Student: The target is a DUF3006 domain-containing protein from Bacillota, possibly one domain of it: MGKKGIIDRFEGDFAVIETVDGRMINIKKHLLPENAREGDVIDLEHLSIDETSTRLRKEKIERLAERLFED

The starting nanobody, numbered sequentially along its chain: DVQLVESGGGLVQAGGSLRLSCAASGFTTKLAQDYWGRQAPGKGREWVSGIIGSRDTTYYADSVKGRFTISRDNAKNTLYLQMNNLKPEDTALYYCARLILGWPLPVYWGQGTQVTVSS

The predicted pose of the binder on its target:
């Protein structure tokens, strides 16, 4: 079990990450995988992409968007 | 908290144009997915347009494609819908919605602005 964050955006040499408790932290981009992108869930203990959580979160966002306008 | 306030609605003759605005009065620096929807009398909510991602990729319902243009100004925290060549079928309450891309994924809606297109 480790702490998680979401990459909100990149600013200069830093990724701006929102932690699960809502705090915003900065992590140098070179400490993260090269393929890290906005919206990826990061395992903050290992500074790696949590691929399962990232996929599940993208699926949730898609479902929310589809439901906004259901008849 | 984020509050969405639409403006720019009104009465317009068929073939006319209107530009709607949706101002977010709350403060946020997070990315969002933004949408326009509409509700005609006696009907459900209809998706009209969306703008998503850090590159502002745009999407449109077939019924408005080529006539409506969604845009946003992230510095002003404002979403826009340019509506051209309006038809009576476009008559509806138009509202914006915002999905904030945070840990919780909250959705906010505005109250709406009325657009009435006379034949």
């Amino acid at each position: 079990m480790g702490k998680k964050g979401i990459i909100d955006r990149f600013e200069g040499d830093f990724a701006v990450i929102e932690t699960v408790d809502g705090r915003m932290i900065n992590i140098k981009k070179h400490l993260l995988p090269e393929n890290a992108r906005e919206g990826d869930v990061i395992d903050l203990e290992h500074l790696s992409i949590d691929e399962t959580s990232t996929r599940l979160r993208k699926e949730k966002i898609e479902r929310l968007a589809e439901r906004l306008f259901e008849d | 908290d984020v509050q969405l306030v639409e403006s720019g609605g009104g009465l317009v003759q068929a073939g006319g144009s209107l530009r709607l605005s949706c101002a977010a009065s709350g403060f946020t620096t997070k990315l969002a997915q933004d949408y326009w929807g509409r509700q005609a009398p006696g009907k459900g909510r209809e998706w009209v347009s969306g703008i998503i991602g850090s590159r502002d990729t745009t999407y449109y319902a077939d019924s408005v494609k080529g006539r409506f243009t969604i845009s946003r100004d992230n510095a002003k925290n404002t979403l826009y819908l340019q509506m051209n060549n309006l038809k009576p079928e476009d008559t509806a309450l138009y509202y914006c919605a915002r999905l904030i891309l945070g840990w919780p994924l909250p959705v906010y809606w505005g109250q709406g602005t009325q657009v009435t297109v006379s034949s």

Tutor: All structures and binding outcomes here are computed, and none has been tested experimentally.

Student: What comes of tryptophan in place of the binder's Gly102?

Tutor: This CDR3 glycine makes a backbone hydrogen bond to target Arg57. Predicted binding is far weaker. No reliable pose emerges, perhaps because the bulky ring lacks room.

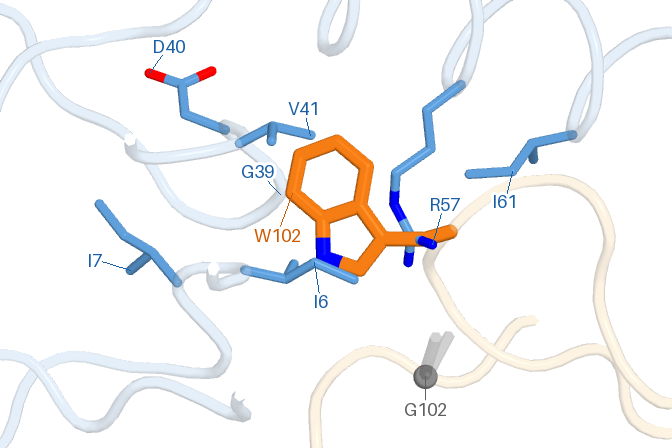
Tryptophan (orange) in place of Gly102 (gray), overlaid on the earlier pose, with target Ile6, Val41 and Arg57 in blue. The close-ups each come from a single predicted structure, whose polar contacts are dashed; a bond that most other predictions lack is treated as absent in the text.

Student: And valine in place of Tyr35, with tryptophan in place of Leu99?

Tutor: Tyr35 in CDR1 rests against target Leu68 and Phe69, and Leu99 in CDR3 against target Leu64. The predicted loss is large, with no dependable pose. Either mutation could spoil this hydrophobic fit.

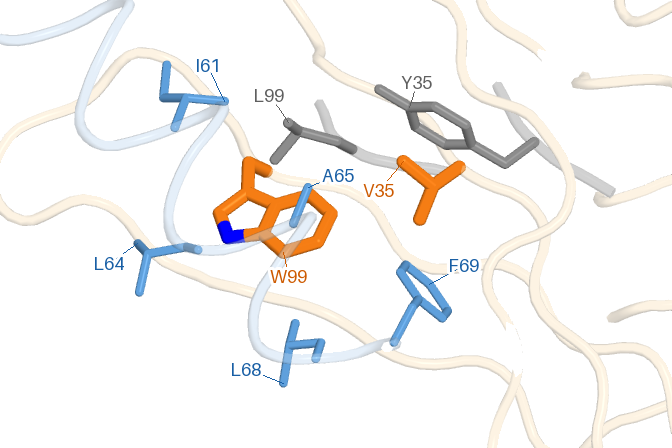
Valine in place of Tyr35 and tryptophan in place of Leu99, with target Leu64, Leu68 and Phe69.

Student: What about aspartate in place of Thr29, methionine in place of Gln33 and methionine in place of Trp103?

Tutor: The first two, in CDR1, only graze the target, while Trp103 in CDR3 covers target residues 4–6 and 18–20. Predicted affinity is lower. Met103 keeps only target Ile6, Glu18 and Val20, a plausible but unisolated cause.

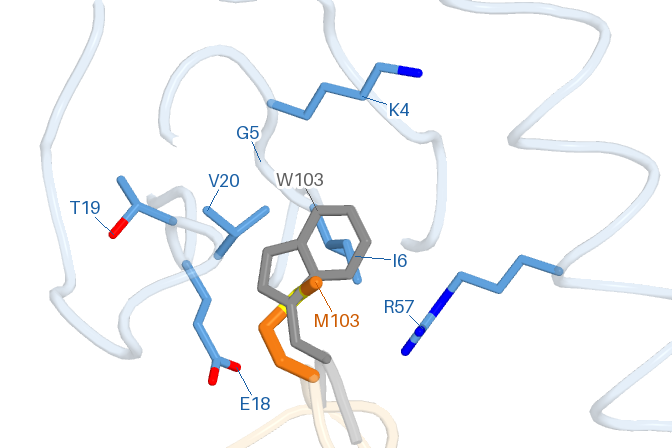
Methionine in place of Trp103, with target Ile6, Glu18 and Val20.

Student: Proline in place of Leu31?

Tutor: This CDR1 leucine leans on target Glu38. The variant is predicted to bind worse. Proline meets target Asp8 instead, and its rigidity may distort the loop.

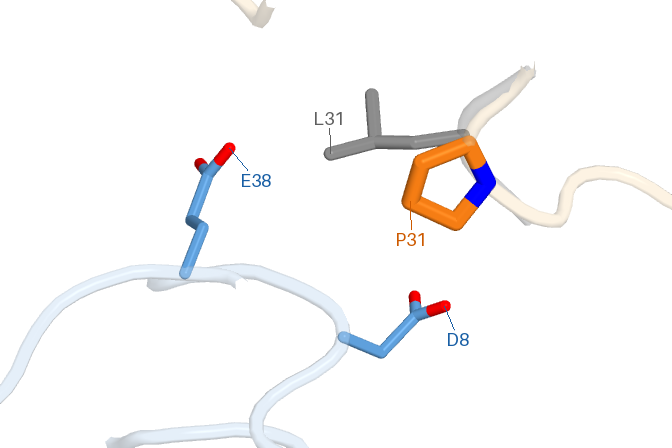
Proline in place of Leu31, with target Asp8 and Glu38.

Student: Histidine in place of Lys30, tyrosine in place of Leu101 and arginine in place of Gly102?

Tutor: Lys30 in CDR1 forms a salt bridge with target Glu18. Leu101 touches target Ile61 and, like Gly102, makes a backbone hydrogen bond to target Arg57. Predicted affinity is far lower, and without a trustworthy pose the cause stays open.

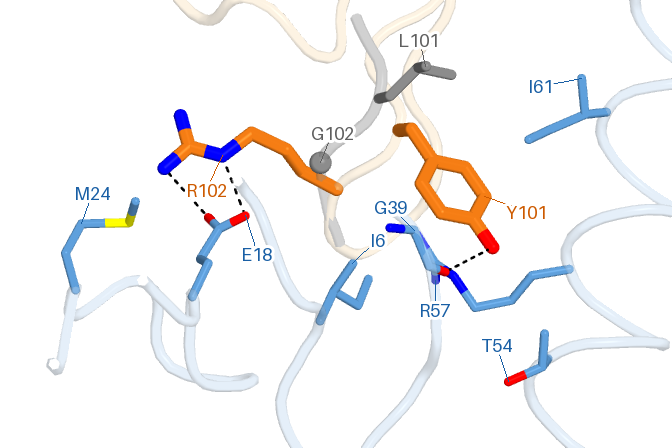
Tyrosine in place of Leu101 and arginine in place of Gly102, with target Arg57 and Ile61.

Student: Asparagine in place of Thr29, glutamate in place of Gly53 and valine in place of Ile100?

Tutor: Thr29 brushes target Asp8 and Arg9; Gly53 in CDR2 and Ile100 in CDR3 have no lasting contact. This better predicted binder replaces the start as the running best. Asn29 hydrogen-bonds to target Asp8 and Glu18 and touches Met24, although binder Lys30 loses its salt bridge. The amide plausibly suits those carboxylates, but the other mutations may contribute without touching the target.

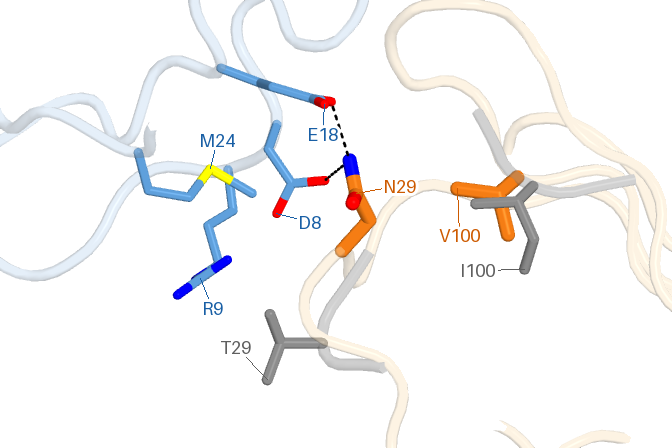
Asparagine in place of Thr29 and valine in place of Ile100, with target Asp8, Glu18 and Met24.

Student: What does glutamine in place of Pro104 do?

Tutor: This CDR3 proline skims target Lys60. Predicted binding is stronger, so the mutation is kept. Glutamine finds no stable partner, but binder Trp103 regains target Lys4 and Gly5, lost in the previous round. A more flexible loop may seat the tryptophan better.

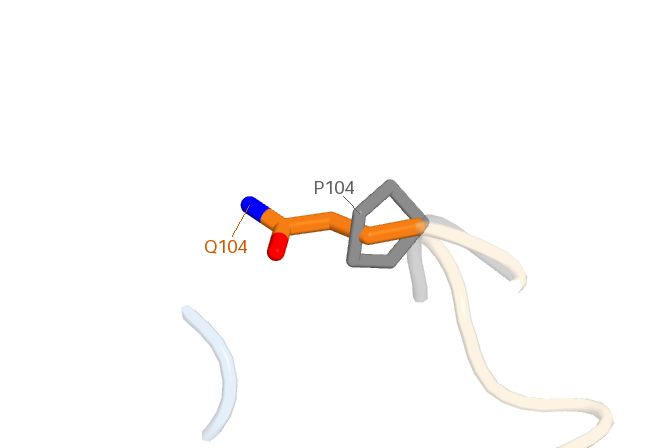
Glutamine in place of Pro104, with no target residue near enough to draw.

Student: Aspartate in place of Glu53, with asparagine in place of Leu105?

Tutor: Glu53 has no regular partner, while Leu105 in CDR3 lies against the target helix at Lys60, Ile61 and Leu64. The pair brings a predicted gain and joins the running best. Asn105 keeps target Leu64 and hydrogen-bonds to Lys60, which may favor a polar neighbor. Asp53 has no lasting contact, but could help indirectly.

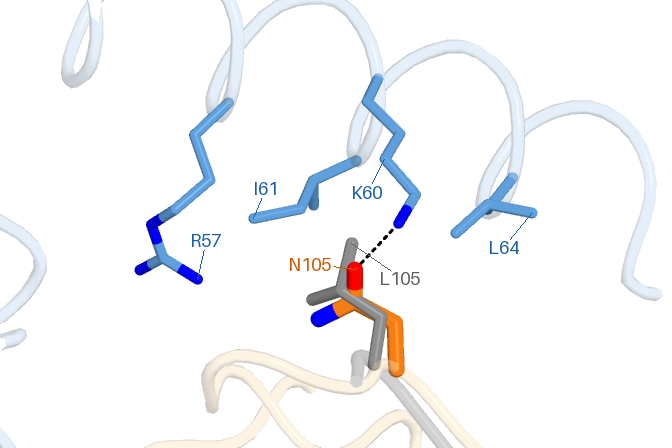
Asparagine in place of Leu105, with target Lys60, Ile61 and Leu64.

Student: Leucine in place of Gly102, with aspartate in place of Asn105?

Tutor: These hydrogen-bond to target Arg57 and Lys60, respectively. The result is a far poorer predicted binder, although Asp105 forms salt bridges with both. Leu102 presses on target Glu18 and binder Asn29 loses its contacts, suggesting crowding.

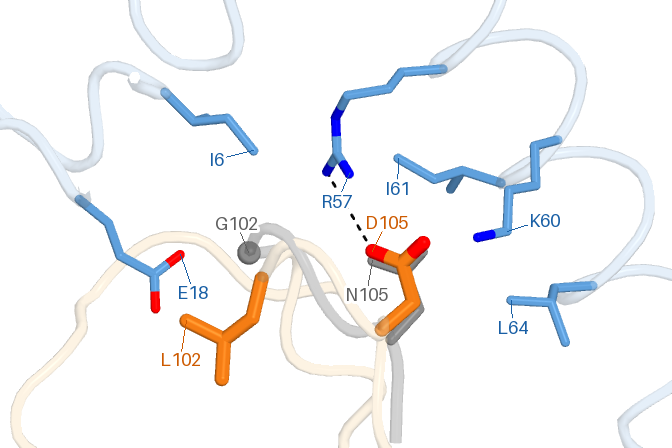
Leucine in place of Gly102 and aspartate in place of Asn105, with target Glu18, Arg57 and Lys60.

Student: And proline in place of Gly102?

Tutor: Glycine offers only its backbone bond to target Arg57. Predicted binding is much weaker. That bond survives, but proline also meets target Glu18, and binder Asn29 again loses its partners. Added bulk here apparently disturbs CDR1.

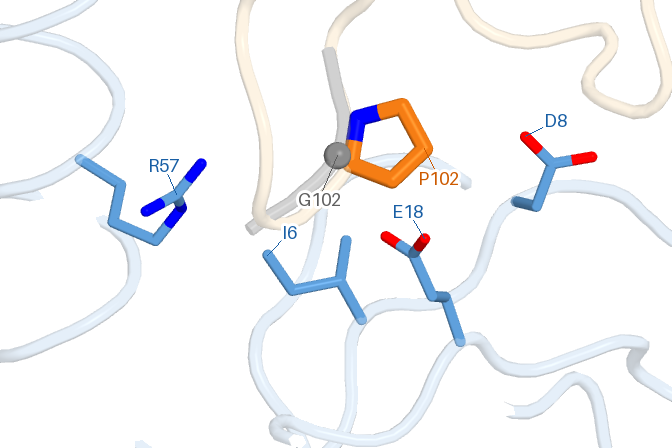
Proline in place of Gly102, with target Asp8, Glu18 and Arg57.

Student: Tyrosine in place of Trp103?

Tutor: Tryptophan spreads across the target's strands, hydrogen-bonding to the backbone of Glu18 and Thr19. This is a predicted loss. Tyrosine keeps a backbone bond to target Glu18 but nestles only against Ile6 and Val20, so its smaller ring probably fills the site less well.

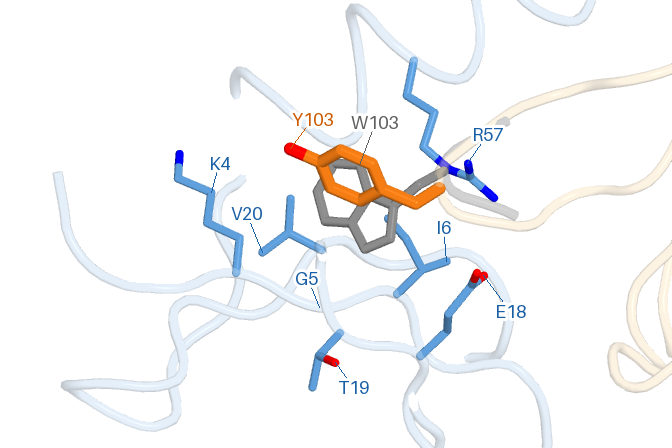
Tyrosine in place of Trp103, with target Ile6, Glu18 and Val20.

Student: Methionine in place of Gln33, phenylalanine in place of Tyr35 and tyrosine in place of Trp103?

Tutor: Gln33 grazes target Ile61 and Ala65, Tyr35 meets target Leu68 and Phe69, and Trp103 covers the strands. The combination is predicted to bind worse. Met33 reaches target Leu64 and Ala65, Phe35 loses target Leu68, and Tyr103 retains most strand contacts. These contacts single out no cause.

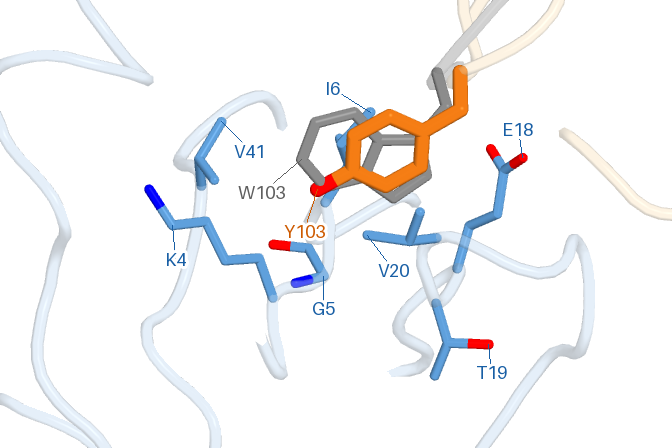
Tyrosine in place of Trp103, with target Gly5, Ile6, Glu18 and Val20.

Student: Alanine in place of Lys30, histidine in place of Gly102 and alanine in place of Val107?

Tutor: Lys30 contacts target Asp8 and Arg9, Gly102 target Arg57, and Val107 in CDR3 target Leu68. Predicted affinity is much lower. Ala30 keeps its contacts, while Ala107 hardly reaches its partner. His102 meets target Glu18 and binder Asn29 disengages, again suggesting crowding.

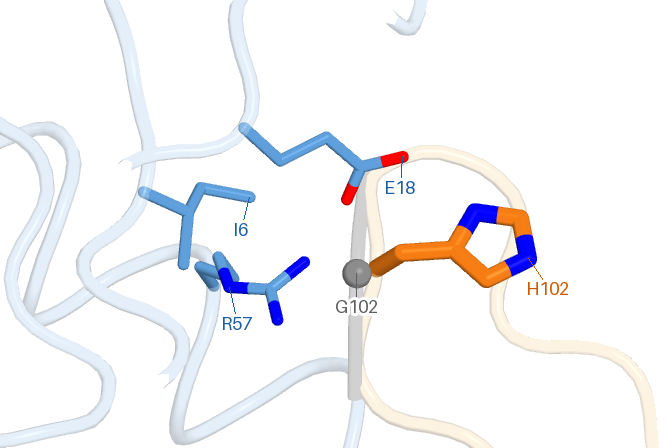
Histidine in place of Gly102, with target Ile6, Glu18 and Arg57.

Student: Tyrosine in place of both Asn29 and Leu99?

Tutor: Asn29 bonds to target Asp8 and Glu18, and Leu99 now touches target Ala65. A large predicted loss follows. Tyr29 lies against target Glu18 and Met24 without those bonds, while Tyr99 takes over target Leu68 from binder Val107. Either ring may be too bulky.

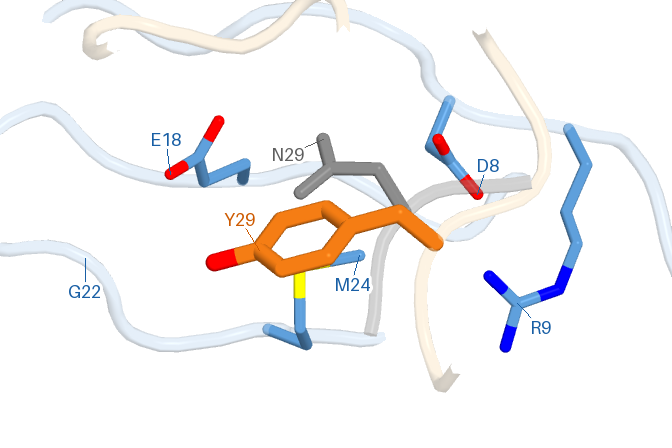
Tyrosine in place of Asn29, with target Asp8, Glu18 and Met24.

Student: How about tryptophan in place of Tyr35?

Tutor: Tyrosine sits against target Leu68 and Phe69. Predicted binding is about the same, so the running best stands. Tryptophan keeps both contacts, suggesting this patch accepts different aromatic rings.

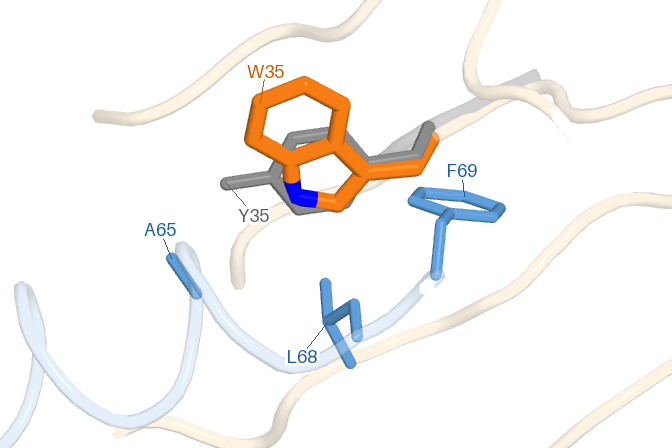
Tryptophan in place of Tyr35, with target Leu68 and Phe69.

Student: Threonine in place of Asn29, with arginine in place of Lys30?

Tutor: Together the originals contact target Asp8, Arg9, Glu18 and Met24. Predicted affinity is essentially unchanged, and neither mutation is kept. Thr29 bonds only to target Glu18, and Arg30 holds its contacts despite a like charge near target Arg9. The contacts don't explain why this costs so little.

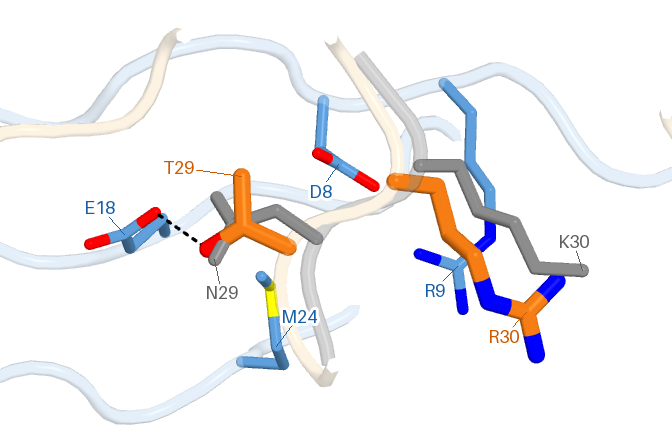
Threonine in place of Asn29 and arginine in place of Lys30, with target Asp8, Arg9 and Glu18.

Student: Phenylalanine in place of Gln33, aspartate in place of Gly102 and arginine in place of Trp103?

Tutor: Gln33 brushes the target helix, Gly102 bonds to its Arg57, and Trp103 covers the strands. This variant is predicted to bind far worse, with no credible pose. Earlier rounds point to positions 102 and 103, though neither is isolated here.

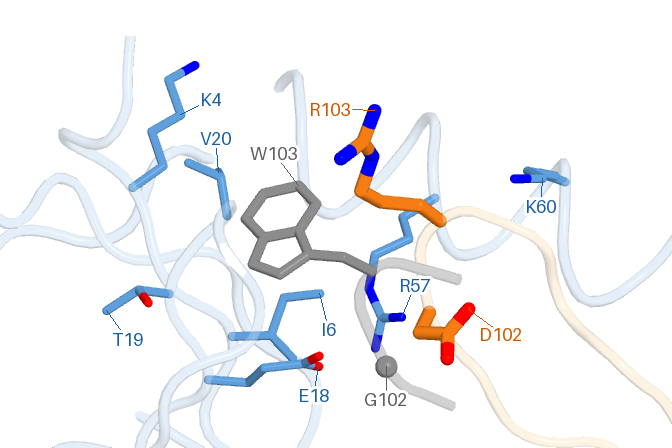
Aspartate in place of Gly102 and arginine in place of Trp103, overlaid on the earlier pose, with target Ile6, Glu18 and Arg57.

Student: Alanine in place of Lys30, with phenylalanine in place of Tyr35?

Tutor: Lys30 touches target Arg9 and makes a backbone bond to Asp8; Tyr35 meets target Leu68 and Phe69. Predicted binding holds roughly level, leaving the running best unchanged. Both replacements preserve those contacts, though binder Asn29 loses some. The lysine's charge and tyrosine's hydroxyl seem dispensable.

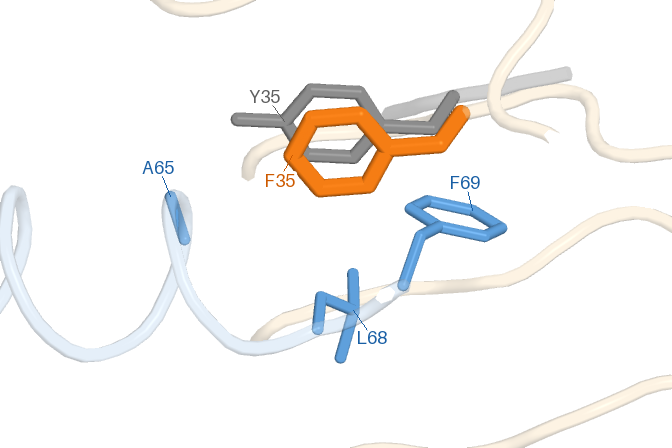
Phenylalanine in place of Tyr35, with target Leu68 and Phe69.

Student: Which design ranks highest overall?

Tutor: The one from round eight, a far better predicted binder than the start. It carries Asn29, Asp53, Val100, Gln104 and Asn105: DVQLVESGGGLVQAGGSLRLSCAASGFTNKLAQDYWGRQAPGKGREWVSGIIDSRDTTYYADSVKGRFTISRDNAKNTLYLQMNNLKPEDTALYYCARLVLGWQNPVYWGQGTQVTVSS

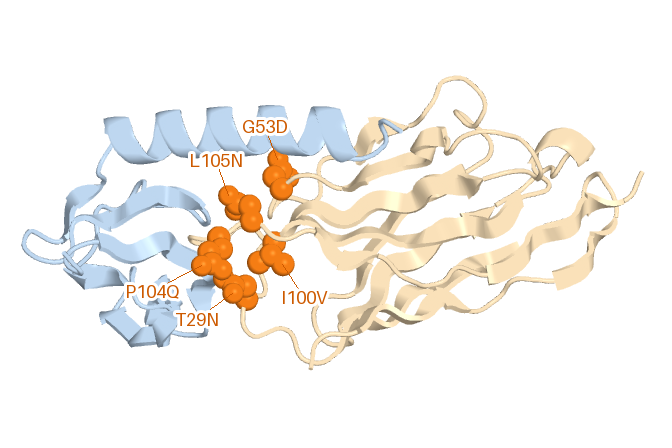
The final complex, with the target pale blue, the binder pale orange and side chains differing from the start as orange spheres.

Student: What does this target want from a binder?

Tutor: The predictions favor glycine at binder position 102, beside target Arg57, and tryptophan at 103, spanning the target's strands. They favor glutamine over proline at 104, and accept tyrosine, phenylalanine or tryptophan at 35, against target Leu68 and Phe69.

Combined mutations suggest, less certainly, a small hydrogen-bonding side chain at binder position 29 for target Glu18, asparagine at 105 for target Lys60, and keeping binder Leu99 and Val107 against the target's hydrophobic helix face.

Avoid proline at binder position 31, smaller side chains at 103 and, above all, replacing Gly102: every variant that does so shows a large predicted loss, even one with new salt bridges.